# A nanobody at the surface of a methyltransferase DNA-binding domain

The target was methylated-DNA-[protein]-cysteine S-methyltransferase DNA binding domain-containing protein.

Target sequence: MEQGTFTDQVYQVVARIPYGRVATYGQIAFFIGAPRSARQVGNALSHTPSFLSLPCHRVVNRLGRTAPGWTEQRRLLEGEGVSFRENGTVDLARSLWRPEE

Starting nanobody, numbered sequentially along the chain: QVQLQESGGGLVQPGGSLRLSCTASESTKSIVVVGWYRQISGKERELVARIIKIIDRIDYSDSVKGRFTITRDNTKNTVYLQMNSLKRGDTAVYYCNAKLQRRGIESEIWGQGTQVTVSS

Computed backbone of the complex, before any changes:
Amino acid sequence: MEQGTFTDQVYQVVARIPYGRVATYGQIAFFIGAPRSARQVGNALSHTPSFLSLPCHRVVNRLGRTAPGWTEQRRLLEGEGVSFRENGTVDLARSLWRPEE
Amino acid sequence: QVQLQESGGGLVQPGGSLRLSCTASESTKSIVVVGWYRQISGKERELVARIIKIIDRIDYSDSVKGRFTITRDNTKNTVYLQMNSLKRGDTAVYYCNAKLQRRGIESEIWGQGTQVTVSS
Repeated sequence: MEQGTFTDQVYQVVARIPYGRVATYGQIAFFIGAPRSARQVGNALSHTPSFLSLPCHRVVNRLGRTAPGWTEQRRLLEGEGVSFRENGTVDLARSLWRPEE
Repeated sequence: QVQLQESGGGLVQPGGSLRLSCTASESTKSIVVVGWYRQISGKERELVARIIKIIDRIDYSDSVKGRFTITRDNTKNTVYLQMNSLKRGDTAVYYCNAKLQRRGIESEIWGQGTQVTVSS
């Protein structure tokens, strides 16, 4: 898969994450048919052009952790009604995006 | 457990056409990516065409673009690959592949494969 095509597909999936839900890097990679490419998903999102206005804050890791150094991400998610566990991770059982539903 | 069954392979002359079918054993609601791969003898399995359902996108490999068309019939739980203008280099075993998410659990399923042979 060409890098530009991969990045475009990542952005298209992220744009579809519903308000109040989260997706993981690995889930996004799986949804575009590249299940071993979670790191590349993260790289694409770290370089997201601001003019795209993507809801990148809705992306967390497999354990539900927000991006290191992005202190506002949790506040944005809590403003959308996303619950956090005591250890600071998103409650994925409640908040994970399940597009089949 | 979802199973995939391919059909439609066979022997065809260069320039000919074949239509492959891949039927799922149950509802395809949980499938997020479905498509076709092929394994040319002596090579690794490679993508031919796939449907990425969440973004309504179809990808084709460069080697088949313009000649092959992937389509889906949800009422029959079936994905088709129409192969036109076949070349000797298209000779391969063609595999149906599906990636599923059910209750947050990811899985991948392969069909058993169907042989396509392009020979004059």

All structures and outcomes described here came from computation, and no affinity was measured.

## CDR1 and CDR2 at the target's helices

The first mutant, Val32Leu, altered a CDR1 valine that lay against target Phe30 and Phe31. The change seemed to hurt predicted binding, and the starting design remained the incumbent. Leucine kept Phe31 but lost Phe30, suggesting that the shorter valine fitted the pair of rings better.

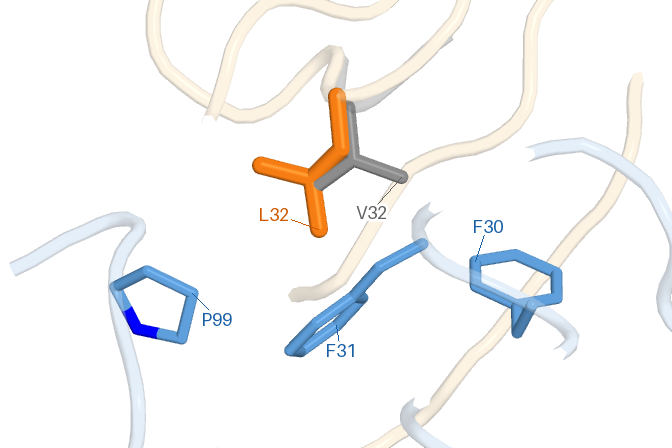
Val32Leu near target Phe30, Phe31 and Pro99, with the old side chain gray, the new one orange and target residues blue. Here and below, any dashes link polar atoms that lie close in one sampled model; some don't hold up in repeat predictions, and the text doesn't count them.

Arg57Leu/Arg102Asn replaced a CDR2 arginine that formed a salt bridge with target Asp8 and touched Gln9, and a CDR3 arginine that grazed target Glu100. The predicted effect on affinity was strongly detrimental. No reliable binding orientation emerged. Both changes removed positive charge near acidic target residues, but this mutant could not separate their effects.

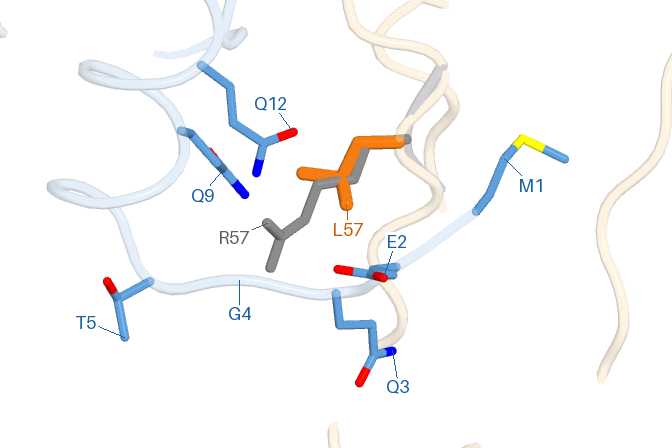
Arg57Leu with target residues including Thr5, Gln9 and Gln12.

Ile54Thr altered a CDR2 residue that rested against target Phe31, Trp97 and Pro99 while its backbone hydrogen-bonded to target Arg16. The computed outcome was a large loss of binding. The complex could no longer be modelled with confidence. Threonine, smaller and more polar, probably filled this hydrophobic site poorly.

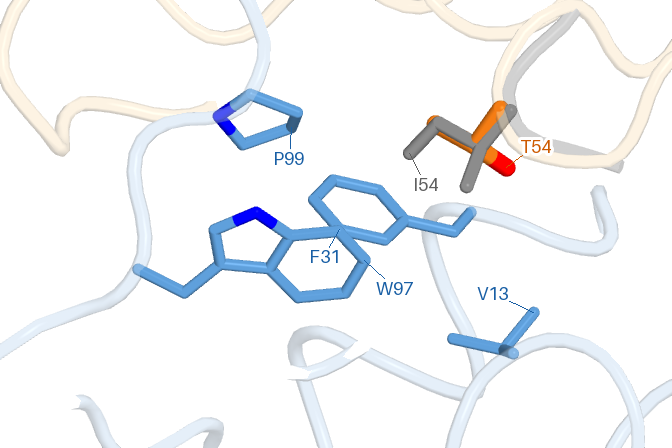
Ile54Thr with target Val13, Phe31, Trp97 and Pro99.

Arg57Leu was then made alone, again replacing the partner of target Asp8 and Gln9. The change appeared to hurt modelled binding badly. Leucine still touched Gln9, but the salt bridge was gone, as was a hydrogen bond from binder Gln101 to target Gln27. Nonpolar contact apparently could not replace the charge pair.

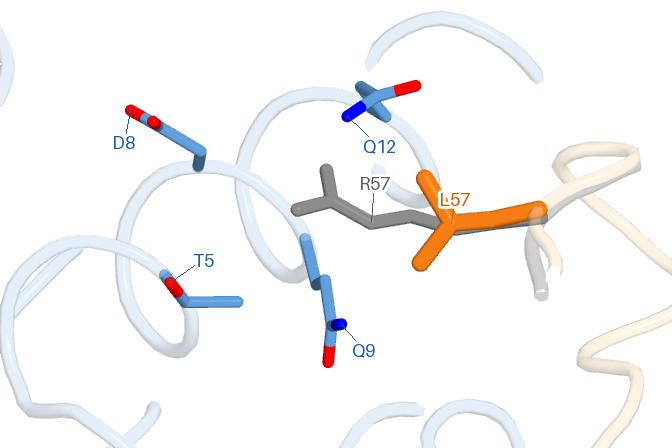
Arg57Leu with target Thr5, Asp8, Gln9 and Gln12.

## Around target Ile32 and Gly33

Arg50Ala/Lys99Arg/Arg103Gln involved CDR2 and CDR3. Arg50 had hydrogen-bonded to the backbone of target Ile32 and Gly33, Lys99 had lain along target Phe30, Gly33 and Pro35, and Arg103 had made a backbone hydrogen bond to target Glu100. The expected effect on affinity was severely detrimental. Arg99 kept the lysine's contacts and binder Gln101 gained one with Glu100, but Ala50 had no stable partner and Gln103 only skimmed the target. The lost hydrogen bonds may have contributed, though no change was isolated.

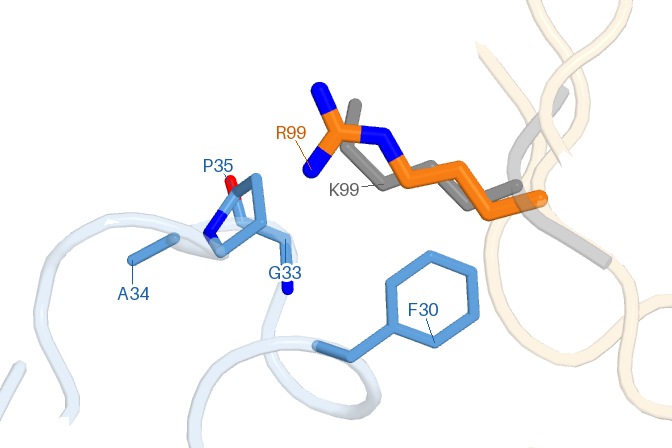
Lys99Arg with target Phe30, Gly33, Ala34 and Pro35.

Lys99Gln altered only the lysine spanning target Phe30, Gly33 and Pro35. The outcome was a predicted loss of binding. Glutamine retained just Phe30, and binder Val33 lost target Phe31. Lysine's long hydrocarbon stem probably covered a surface that the shorter amide could not.

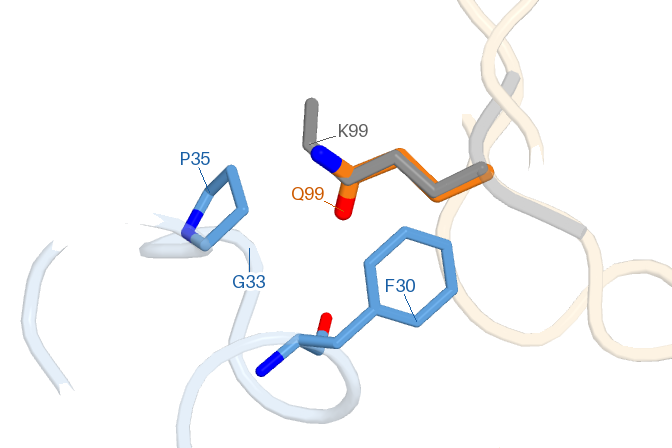
Lys99Gln with target Phe30, Gly33 and Pro35.

Ile52Ala trimmed a CDR2 side chain that pressed on target Ile32. The change seemed to help predicted binding, and this mutant became the incumbent. Alanine made only faint contact with target Phe31 and Ile32, so the contacts did not explain the gain. Isoleucine's branch near the backbone may have hindered the seating of neighbouring residues.

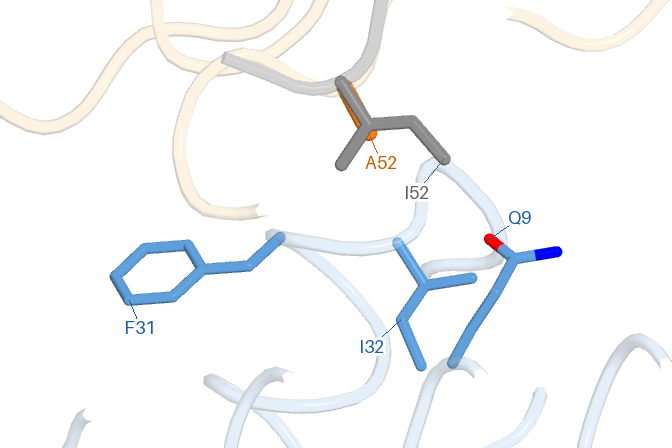
Ile52Ala with target Gln9, Phe31 and Ile32.

## The loops beside target Gln9 and Glu100

Gln101Met/Gly104Pro/Glu106Val altered CDR3. In the incumbent, Gln101 touched target Phe31 and hydrogen-bonded to Gln27, Glu100 and the Trp97 backbone. Gly104 brushed target Leu96, Arg98 and Glu100, and Glu106 lay on target Phe30. The computed effect on affinity was heavily detrimental.

Met101 touched target Phe30, Phe31 and Glu100 without hydrogen bonds, Val106 kept Phe30, and Pro104 made no lasting contact. Binder Arg103 lost its bond to Glu100 and sat against the like-charged target Arg98. Proline may have reshaped the loop, but its part could not be distinguished.

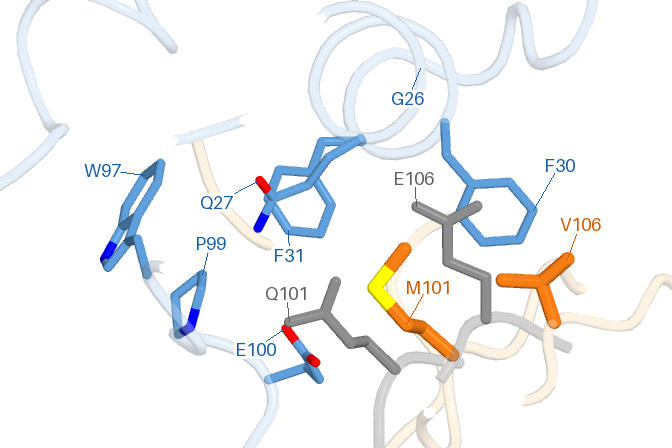
Gln101Met and Glu106Val with target residues including Gln27, Phe30, Phe31 and Glu100.

In Ile55Val/Asp59Glu/Glu106Ile, the original Ile55 lay along target Gln9, Gln12, Val13 and Arg16, Asp59 hydrogen-bonded to Gln9, and Glu106 touched target Phe30. The outcome was a steep fall in predicted binding. No dependable complex was obtained. Shortening one CDR2 side chain while lengthening another may have spoiled the fit to the target's helix, although Glu106Ile could also have been responsible.

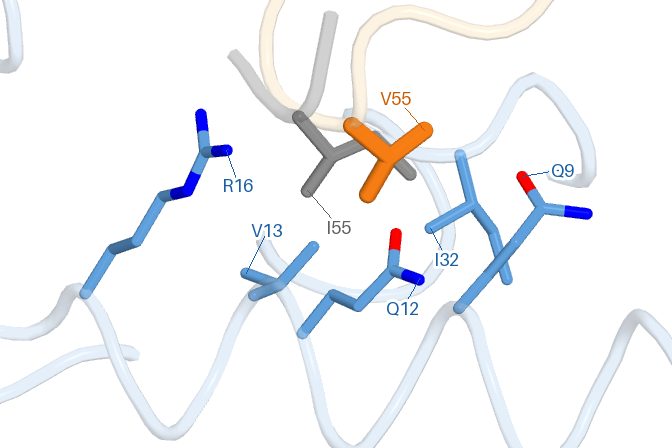
Ile55Val with target Gln9, Gln12, Val13, Arg16 and Ile32.

Lys29Arg/Ser30Phe/Ile54Lys replaced two CDR1 residues that just reached target Glu100, and the isoleucine against target Phe31, Trp97 and Pro99. The changes seemed to hurt predicted binding greatly. The nanobody's placement became uncertain. A positive charge in the hydrophobic site, close to target Arg16, was a plausible cause, consistent with Ile54Thr.

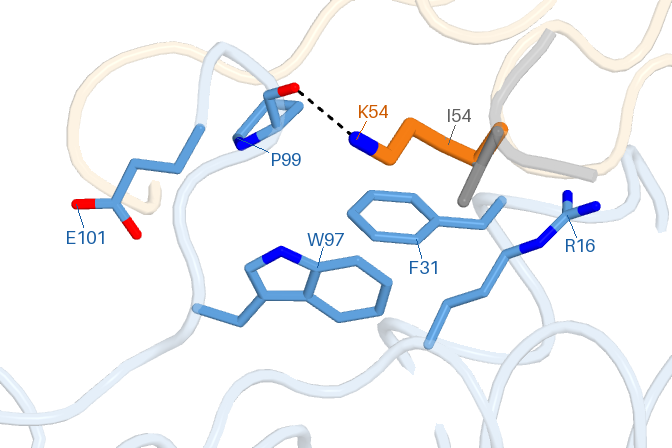
Ile54Lys with target residues including Arg16, Phe31, Trp97 and Pro99.

Arg50Leu/Asp59Asn removed two CDR2 charges. Arg50 had touched target Gly33 and bonded to the backbone there and at Ile32, while Asp59 had bonded to target Gln9. The predicted effect on affinity was beneficial, and the mutant, still carrying Ala52, became the incumbent.

Leu50 rested on Gly33, and Asn59 kept the Gln9 bond and reached target Met1. Binder Ala52 now sat against target Ile32, and binder Arg57 gained contact and a hydrogen bond with target Gln12. CDR2 may have settled more closely, making Arg50's hydrogen bonds dispensable, but neither change could be credited alone.

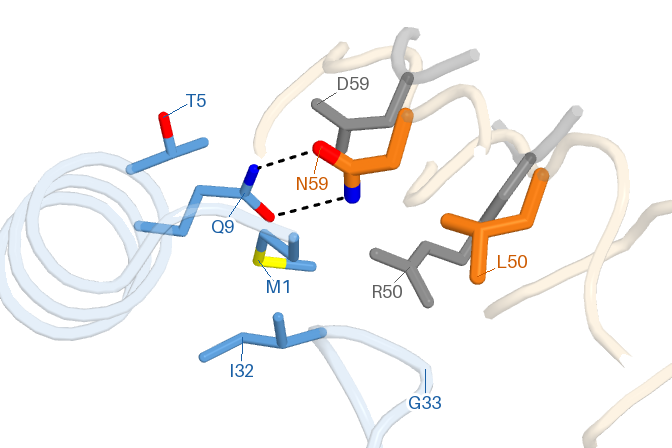
Asp59Asn and Arg50Leu with target Met1, Thr5, Gln9, Ile32 and Gly33.

Lys29Gly removed a CDR1 side chain that scarcely met target Glu100. The outcome was no real change in predicted binding, and the incumbent kept its lysine. Glycine was just as marginally in contact, suggesting that this position contributed little.

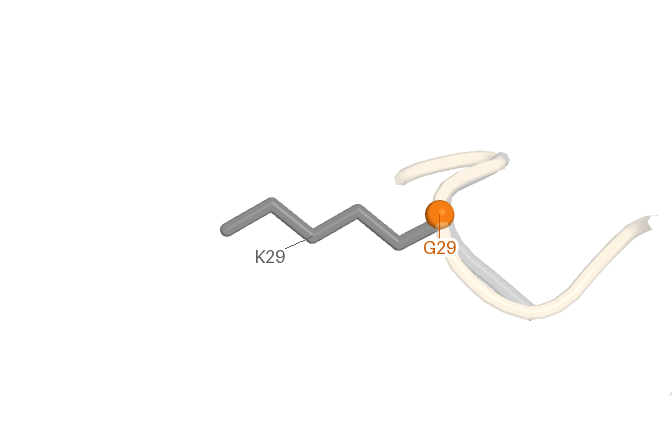
Lys29Gly, with no target residue near enough to be drawn.

## The target's aromatic patch and its margins

In Ala52Leu/Gln101Phe/Ser107Thr, the original Ala52 touched target Ile32 and Ser107 grazed target Phe30. Gln101 lay against target Phe31 and Glu100, with hydrogen bonds to Gln27, Glu100 and the Trp97 backbone. The changes appeared to help modelled binding, and all three passed into a new incumbent.

Phe101 nestled against target Gln27, Phe30, Phe31 and Pro99, while Leu52 and Thr107 kept their predecessors' partners. Binder Leu50 lost target Gly33, and binder Arg57 lost its packing on target Gln12 but kept the hydrogen bond. Aromatic packing plausibly compensated for the glutamine's polar bonds, though it was not tested alone. Leucine's acceptance suggested that position 52 did not simply need to be small.

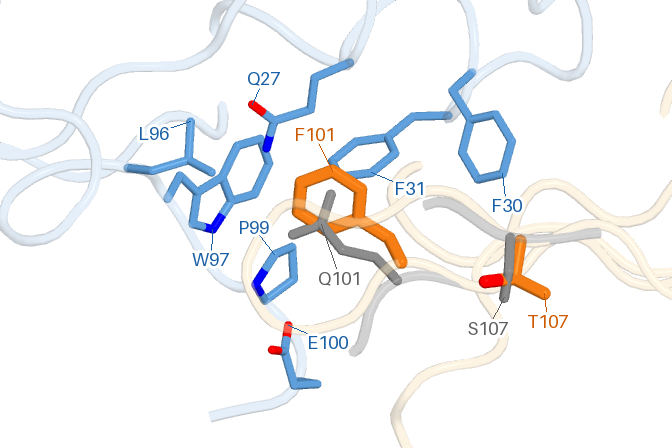
Gln101Phe and Ser107Thr with target residues including Gln27, Phe30, Phe31 and Pro99.

Ile54Phe/Arg57Tyr replaced the isoleucine against target Phe31, Trp97 and Pro99 and the arginine bonded to target Asp8 and Gln12. The expected effect on affinity was sharply detrimental. Phe54 kept the backbone bond to target Arg16 and touched Arg16, Phe31 and Pro99, but not Trp97. Tyr57 merely lay on target Gln9, which binder Leu52 now also reached. As with Arg57Leu, the missing salt bridge was a likely contributor.

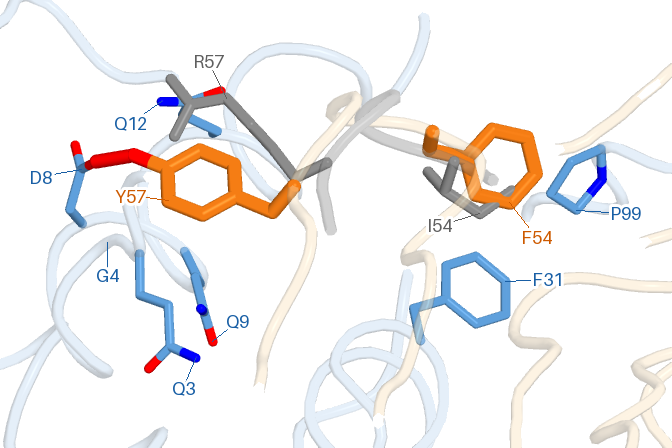
Ile54Phe and Arg57Tyr with target residues including Asp8, Gln9, Gln12, Phe31 and Pro99.

Ile55Gln/Leu100Ile altered the isoleucine along target Gln9, Gln12, Val13 and Arg16, and a CDR3 leucine that brushed target Phe30. The computed outcome was a loss of binding. Gln55 hydrogen-bonded to the backbone of target Phe31 but gave up Gln9 and Arg16, while Ile100 remained peripheral. Binder Asn59 reached target Gln3, and binder Phe101 exchanged target Phe30 for Arg98. The new bond may not have repaid the lost nonpolar packing.

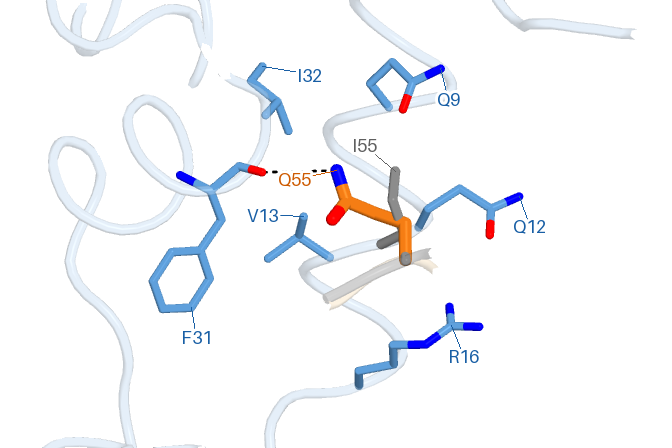
Ile55Gln with target Gln9, Gln12, Val13, Arg16, Phe31 and Ile32.

Val32Trp/Val33Met enlarged both CDR1 valines, the first touching target Phe30 and Phe31 and the second Phe31 and Gly33. The changes seemed to hurt predicted binding severely. No convincing arrangement of the complex was found. The larger side chains probably crowded the target's rings, in keeping with Val32Leu.

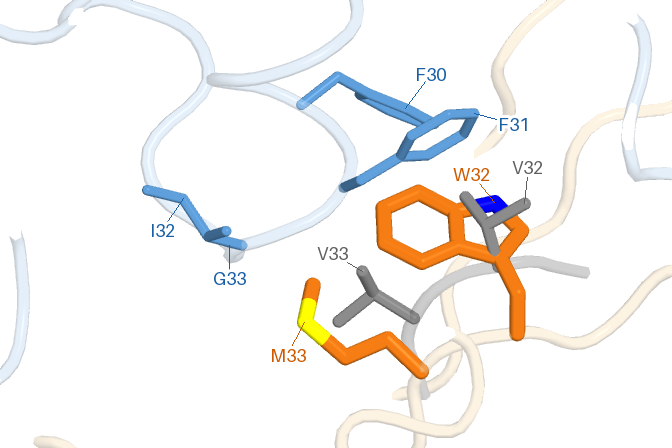
Val32Trp and Val33Met with target Phe30, Phe31, Ile32 and Gly33.

Leu52Tyr/Glu106Thr replaced the leucine on target Ile32 and the glutamate on target Phe30. The modelled effect on affinity was strongly detrimental. Both new residues kept those partners, but binder Val33 lost target Gly33, binder Asn59 lost its bond to target Gln9, and binder Arg103 came against target Arg98. Tyrosine may have displaced its neighbours, although the loss of glutamate's charge could also have mattered.

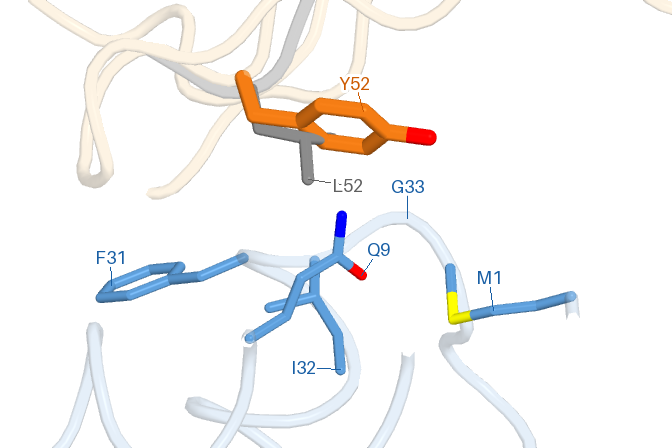
Leu52Tyr with target Met1, Gln9, Phe31, Ile32 and Gly33.

In Ser30Tyr/Val32Leu/Glu106Tyr, the original Ser30 skimmed target Glu100, Val32 touched target Phe30 and Phe31, and Glu106 lay on Phe30. The outcome was a large predicted loss of binding. Tyr30 and Leu32 reached Glu100, with Leu32 again losing Phe30. Tyr106 lay on Phe30 and Gln27 of the target and hydrogen-bonded to the latter. Binder Phe101, however, left Gln27, Phe30 and Phe31 for target Arg98, suggesting that the added bulk had pushed it from its site.

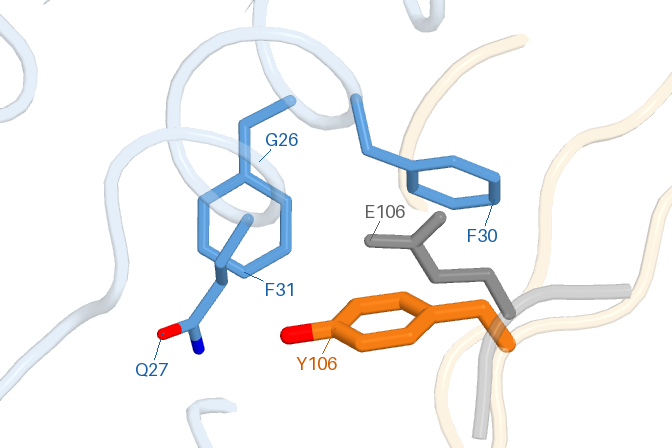
Glu106Tyr with target Gly26, Gln27, Phe30 and Phe31.

## What the target wants from a binder

The best design was the incumbent established by Ala52Leu/Gln101Phe/Ser107Thr. It differed from the start by Arg50Leu/Ile52Leu/Asp59Asn/Gln101Phe/Ser107Thr, had a confidently modelled interface and was predicted to bind far better.

Final nanobody: QVQLQESGGGLVQPGGSLRLSCTASESTKSIVVVGWYRQISGKERELVALILKIIDRINYSDSVKGRFTITRDNTKNTVYLQMNSLKRGDTAVYYCNAKLFRRGIETEIWGQGTQVTVSS

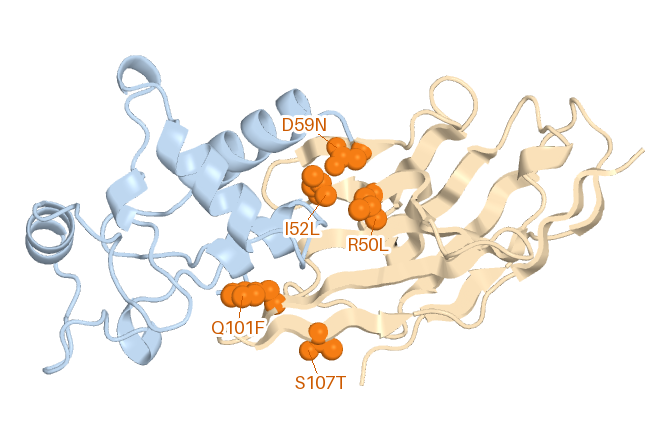
The final complex, with the target pale blue, the binder pale orange and side chains that differ from the start as orange spheres.

The predictions favored close nonpolar packing around target Phe30 and Phe31. On the binder, this meant compact valines at 32 and 33, isoleucine at 54 against target Phe31, Trp97 and Pro99, and the long lysine at 99 reaching target Gly33 and Pro35. Phenylalanine at 101 suited this patch, although its support came from a combined mutant.

Along the target's first helix, the predictions favored binder Arg57 paired with Asp8, Ile55 against Gln12 and Val13, and a hydrogen bond from position 59 to Gln9. Binder Leu50 and Asn59 were favored together, and position 52 accepted alanine or, in combination, leucine. Position 29 appeared tolerant.

The predictions disfavored removing Arg57's charge, shortening Lys99, enlarging Val32 and making Ile54 polar. More tentatively, they argued against a polar residue at 55, tyrosine at 52, and CDR3 changes that brought binder Arg103 against target Arg98. Every mutant that replaced binder Glu106 fared much worse, though always alongside other changes. New contacts were generally a poor exchange when they displaced the existing packing on the target's aromatic rings.